Redesigning a nanobody against a STAS domain-containing protein

Target, a STAS domain-containing protein from Mycobacteriaceae: MTAVHYADRLRPVRSIETTVVDCAGARVSAHIRGPATVLVVEGDIDICNADRLIAAIRRLNQPGTPFVLDLRAVDFMAVSGFRELLAFADECNQGRVAWHVVAGSALRPLLKVFADHHLPVVGLTGAAAGSG

Starting nanobody, numbered sequentially along the chain: QVQLQESGGGLVQAGGSLRLSCAVSGITSSNYILYWYRQAPGKQRELVAIIASLGYTNYADSAKGRFTISRDNTKNTVYLQMDNLKPEDTAVYYCNALYAVDSYWGQGTQVTVSS

All structures and binding outcomes here are computed predictions, and none has been measured.

Design 1. The first mutations are S29D+S103F. Predicted verdict: a gain. In the binder's CDR1, Ser29 only grazes target Val121, whereas Asp29 hydrogen-bonds to the backbone of target Gly123. In CDR3, Ser103 has no steady partner, but Phe103 lies against target Arg33 and Pro35, whose side chains suit an aromatic ring. The pose shifts and adds backbone hydrogen bonds to target His100 and Arg33. Either mutation could be responsible, and both go forward in the template, the best design so far.

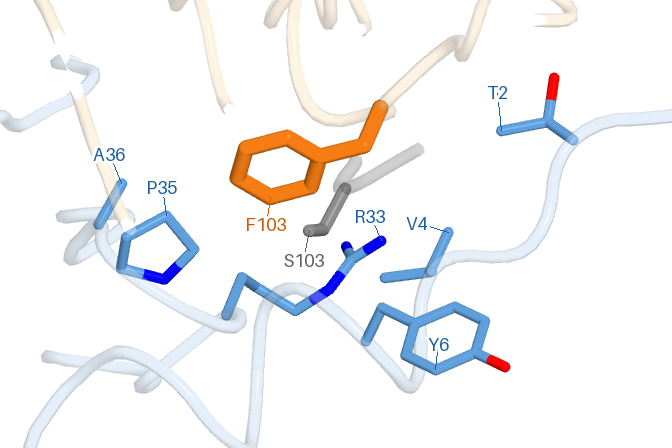
S103F near target Arg33 and Pro35, with the old side chain in gray, the new one in orange and target residues in blue. Here and below, any dashes link polar atoms that lie close in one sampled model; the text counts only contacts that most of the models share.

Design 2. On this prediction, L98Y+F103Y would make binding much weaker. In the template, binder Leu98 rests on target Val68, and binder Phe103 on target Arg33 and Pro35. The mutant cannot be placed reliably, so its contacts are unknown. Tyrosine may be too bulky or polar at one of these sites.

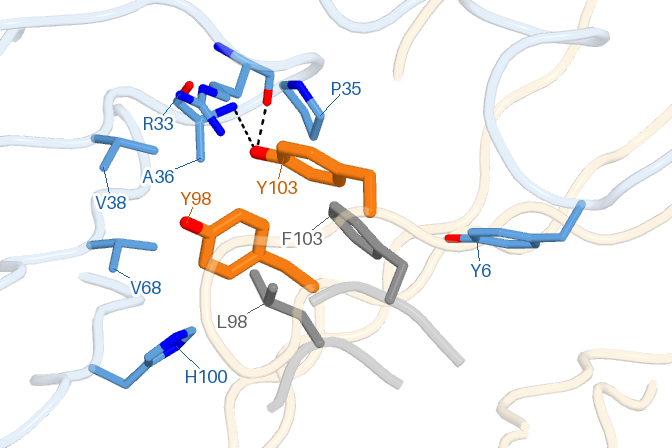
L98Y+F103Y, shown with target Arg33, Pro35 and Val68.

Design 3. Binding after I33W is predicted to deteriorate sharply. Binder Ile33 touches target Ala98, Trp99 and His100, while the tryptophan loses His100. The binder moves, and its Asn31 gives up a backbone hydrogen bond to target His100 and contact with target Pro120. The large indole probably does not fit the space that isoleucine fills.

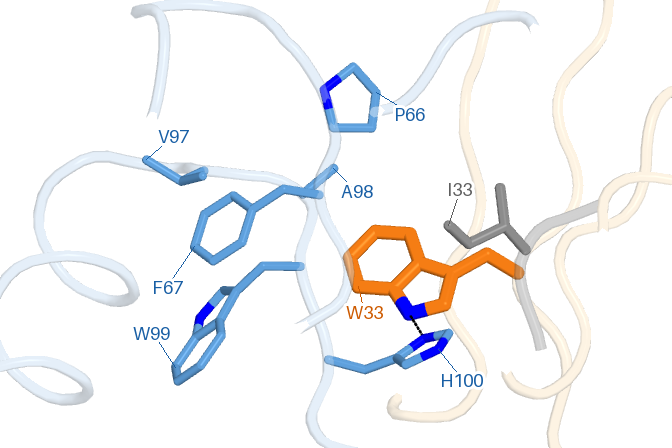
I33W beside target Ala98, Trp99 and His100.

Design 4. For Y35F+A100F, the predicted effect on binding is favorable. Binder position 35 loses its hydroxyl but stays against target Pro35 and Pro66. Binder Phe100 keeps alanine's backbone hydrogen bond to target His100 and also covers target Val102, Val122 and Gly123. Burying this nonpolar patch is a plausible source of the gain, although the pose shifts and neither mutation is tested alone. Both join the template.

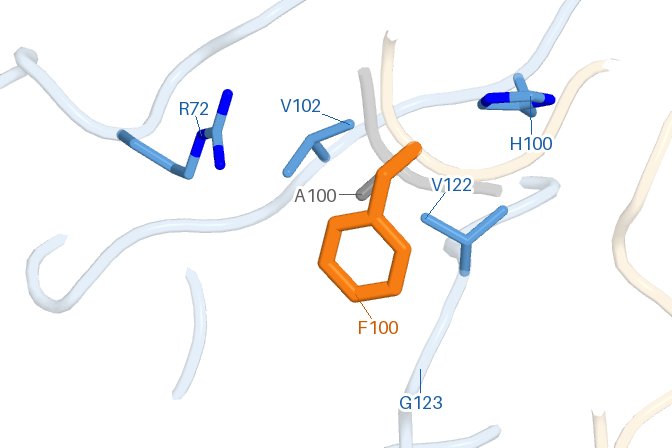
A100F among target His100, Val102, Val122 and Gly123.

Design 5. The mutation is V101I. Predicted verdict: neutral. Either binder residue contacts target Val38 and makes a backbone hydrogen bond to target Arg33. The extra carbon finds no new partner, and the template keeps valine.

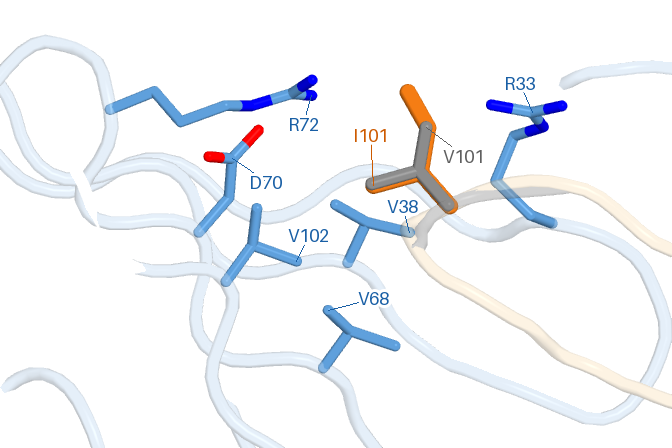
V101I with target Arg33, Val38 and Asp70.

Design 6. On this prediction, F100V+Y104H would weaken binding. Binder Val100 retains the backbone bond to target His100 and contact with target Val102, but no longer reaches target Val122 or Gly123. Binder Asp29 also loses its hydrogen bond. Since binder position 104 has no lasting target contact as either tyrosine or histidine, the smaller side chain at 100 is the likelier cause.

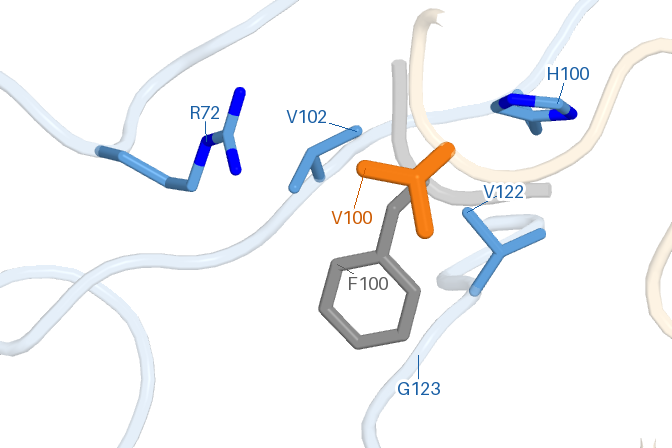
F100V near target Val102, Val122 and Gly123.

Design 7. Modelled binding after F35Y+F100R deteriorates greatly. The binder's restored Tyr35 keeps target Pro66 but loses target Pro35. Its Arg100 holds the backbone bond and touches target Val122, but leaves target Val102 and Gly123. In the altered pose, binder Val101 also parts from target Val38. Earlier templates accommodate Tyr35, so suspicion falls mainly on placing a charge against a nonpolar patch.

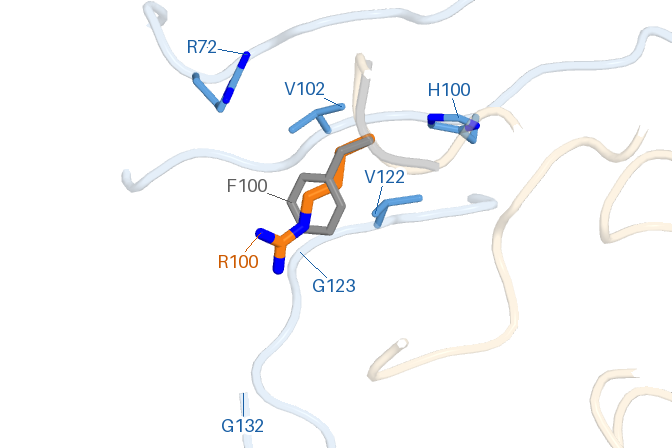
F100R with target Arg72, Val102 and Val122.

Design 8. For Y99N+V101H, the computed effect on binding is strongly unfavorable. The template sets its Tyr99 against target Val122 and its Val101 against target Val38. More polar replacements plausibly suit these valines poorly, but the mutant yields no trustworthy pose to show what changes.

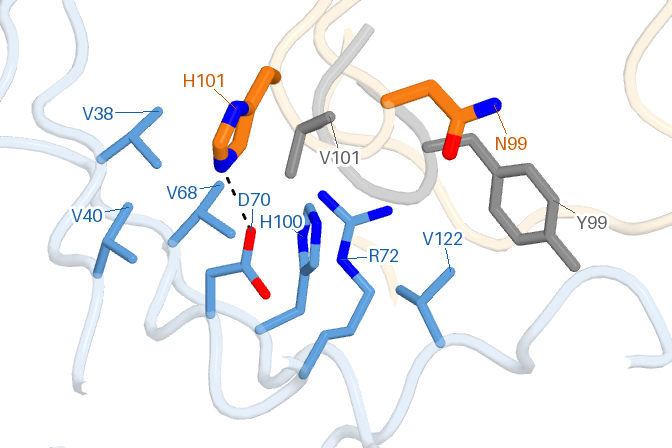
Y99N+V101H, shown with target Val38, Asp70 and Val122.

Design 9. The mutations are A52L+F103L. Predicted verdict: a large loss. In CDR2, binder Leu52 adds target Arg96 to alanine's contact with target Ala98. Binder Leu103 stays on target Arg33 and Pro35, trading target Leu10 for Gly34. Meanwhile the pose changes, separating binder Asn31 from target Val121, and binder Leu54 and Tyr56 from target Asn93. Added bulk at 52 or the missing ring at 103 could be the cause, and the new local contacts evidently do not compensate.

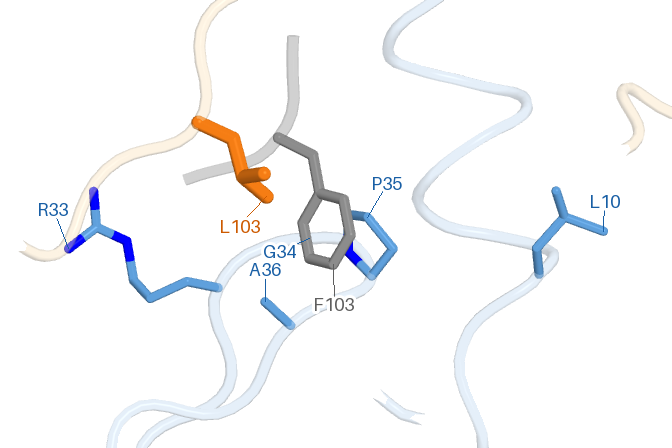
F103L beside target Leu10, Arg33, Gly34 and Pro35.

Design 10. On this prediction, N58V+Y99D would make binding weaker. Binder Val58 reaches target Arg96, where asparagine has no steady contact. Binder Asp99, however, loses tyrosine's contact with target Val122 and only brushes target His100. The binder settles differently, gaining contacts with target Val97 but losing the backbone bond from its Val101 to target Arg33. Replacing a ring with a short, charged side chain may outweigh the additions.

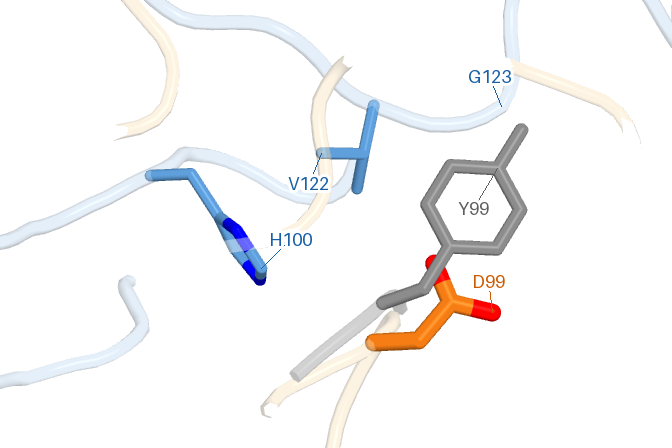
Y99D near target His100, Val122 and Gly123.

Design 11. Binding after Y56F is expected to remain comparable. Both rings at binder position 56 lie against target Asn93 and Arg96, which suggests that the hydroxyl contributes little. Tyr56 stays in the template.

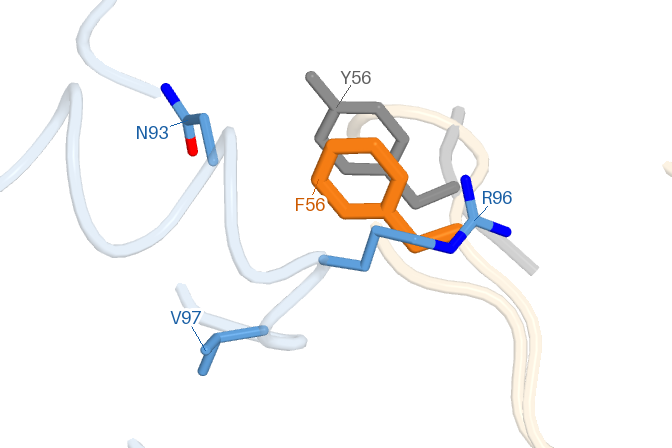
Y56F with target Asn93, Arg96 and Val97.

Design 12. For Y56H+F103I, the predicted effect on binding is unfavorable. Binder His56 still touches target Arg96 and now hydrogen-bonds to the backbone of target Asn93. Binder Ile103 keeps target Arg33 and Pro35 but loses target Leu10. A branched side chain may cover this surface less well than a flat ring, though this pair alone cannot assign the loss.

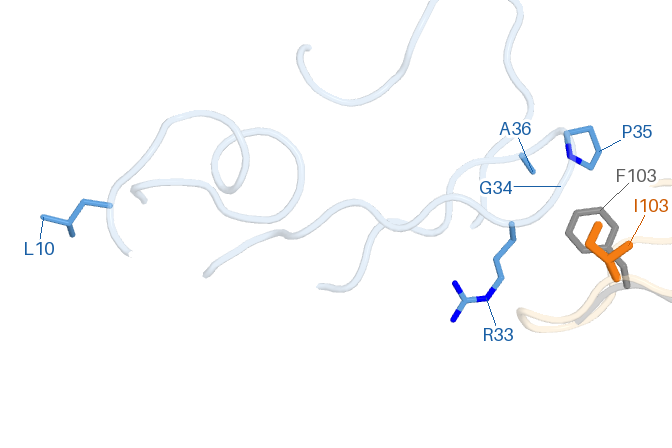
F103I near target Leu10, Arg33 and Pro35.

Design 13. The mutation is Y99V. Predicted verdict: a large loss. Binder Tyr99 leans on target Val122, whereas valine finds no stable partner. The binder reorients, bringing its framework residues Gln39 and Arg45 against target Tyr6 and Leu10, respectively. This single mutation shows that position 99 matters in the model. Hydrophobicity alone seems insufficient, and a need for the ring's reach would also fit the asparagine and aspartate designs.

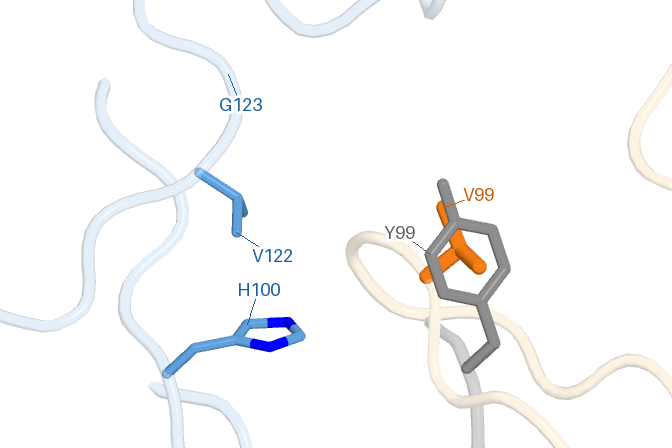
Y99V beside target His100, Val122 and Gly123.

Design 14. On this prediction, Y56H would leave binding about the same. As the pose shifts, binder His56 exchanges tyrosine's packing against target Asn93 and Arg96 for a hydrogen bond to the Asn93 backbone. The template is unchanged. Because Y56H is neutral alone, F103I becomes the probable cause of the loss in design 12.

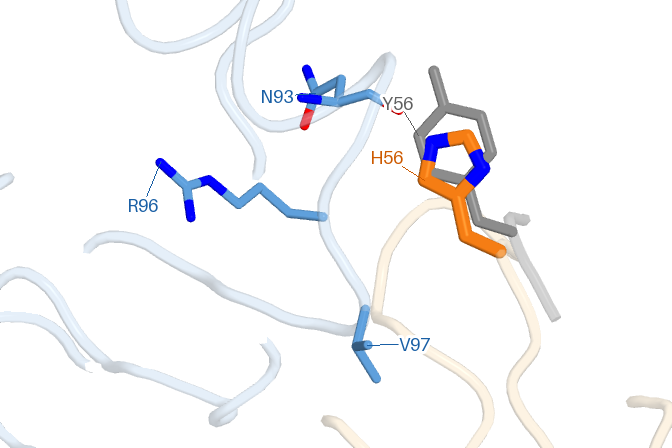
Y56H with target Asn93, Arg96 and Val97.

Design 15. Binding after L54G is predicted to improve. Binder Leu54 touches target Asn93 and Pro120, while glycine makes no steady contact, so the local contacts do not explain the gain. In the new pose, binder Asn31 reaches target Pro120, and binder Tyr56 leaves target Asn93 for Val97 and Ala98. Removing bulk or freeing the backbone may let CDR2 settle more comfortably. Gly54 enters the template.

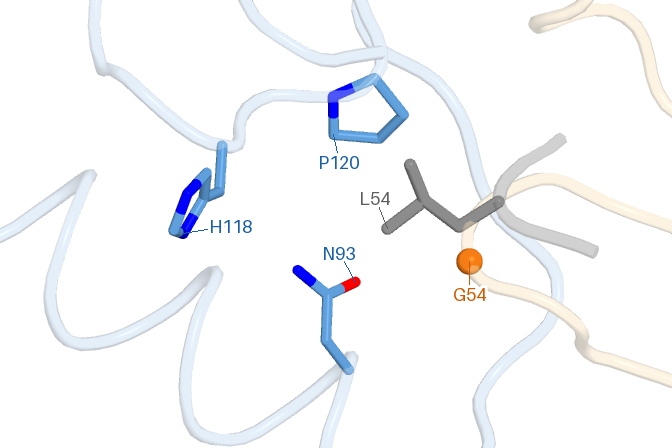
L54G near target Asn93, His118 and Pro120.

Design 16. For F100G+F103P, the modelled effect on binding is strongly unfavorable. Binder Gly100 preserves the backbone bond to target His100 but loses the packing against target Val102, Val122 and Gly123. Binder Pro103 leaves target Pro35 and scarcely meets target Arg33, and the pose moves. Losing both rings probably strips away important buried surface, and glycine and proline may also reshape CDR3.

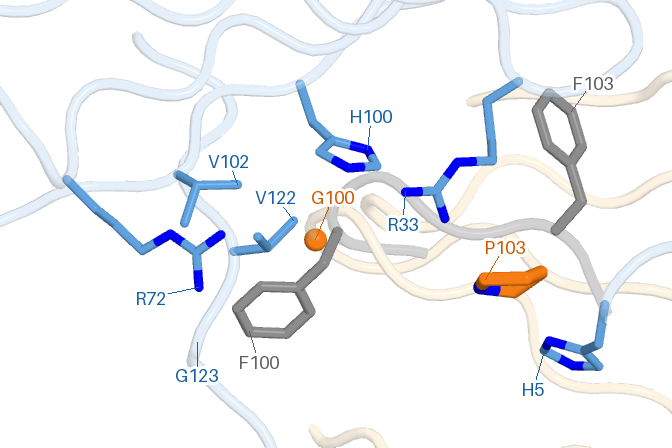
F100G+F103P, shown with target Arg33, His100, Val102 and Val122.

Design 17. The mutation is T57Y. Predicted verdict: neutral. Binder position 57 hydrogen-bonds to target Arg96 through its backbone in both versions, which probably explains why the side chain makes little difference. The template keeps threonine.

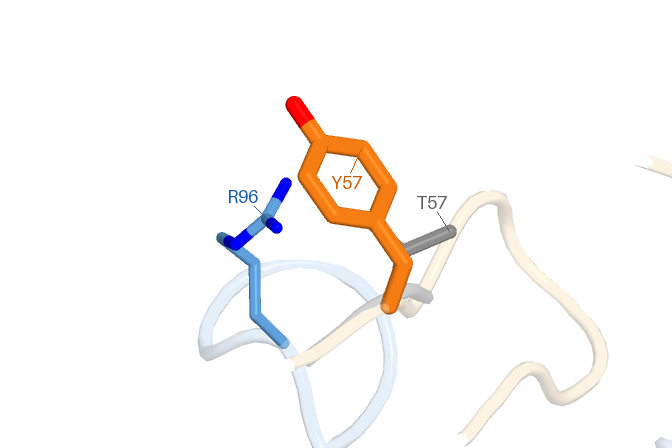
T57Y beside target Arg96.

The best overall is design 15, which carries S29D+Y35F+L54G+A100F+S103F. It is predicted to bind far better than the starting nanobody, and its interface is modelled with confidence.

Final sequence: QVQLQESGGGLVQAGGSLRLSCAVSGITDSNYILFWYRQAPGKQRELVAIIASGGYTNYADSAKGRFTISRDNTKNTVYLQMDNLKPEDTAVYYCNALYFVDFYWGQGTQVTVSS

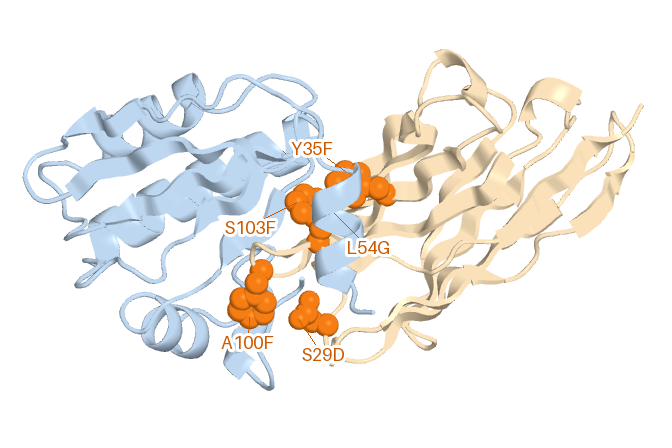
The whole final complex, with the target in pale blue, the binder in pale orange and side chains that differ from the start as orange spheres.

Against this target, the predictions favor a CDR3 rich in aromatic and nonpolar side chains. Binder Tyr99 reaches target Val122, binder Phe100 covers target Val102, Val122 and Gly123 while its backbone bonds to target His100, and binder Phe103 lies on target Arg33 and Pro35. The evidence is most direct for Tyr99, since the other rings change only in paired mutations. Alongside them, binder Leu98 meets target Val68, and either valine or isoleucine at binder position 101 suits target Val38.

In CDR1, the favored binder has Asp29 and Asn31 hydrogen-bonding to the target backbone at Gly123 and Val121, respectively. Its Ile33 fits against target Trp99 and His100, and its Phe35 against target Pro35 and Pro66. In the binder's CDR2, the predictions prefer glycine to leucine at 54 and accept tyrosine, phenylalanine or histidine at 56, near target Arg96.

The predictions argue against tryptophan at binder position 33 and against short or charged replacements for the rings at 99 and 100. On the evidence of paired mutations, they also discourage enlarging binder Ala52 or Leu98, putting histidine at 101, or giving up phenylalanine at 103. They favor added bulk only where it covers nonpolar target surface and leaves the neighboring loops room to fit.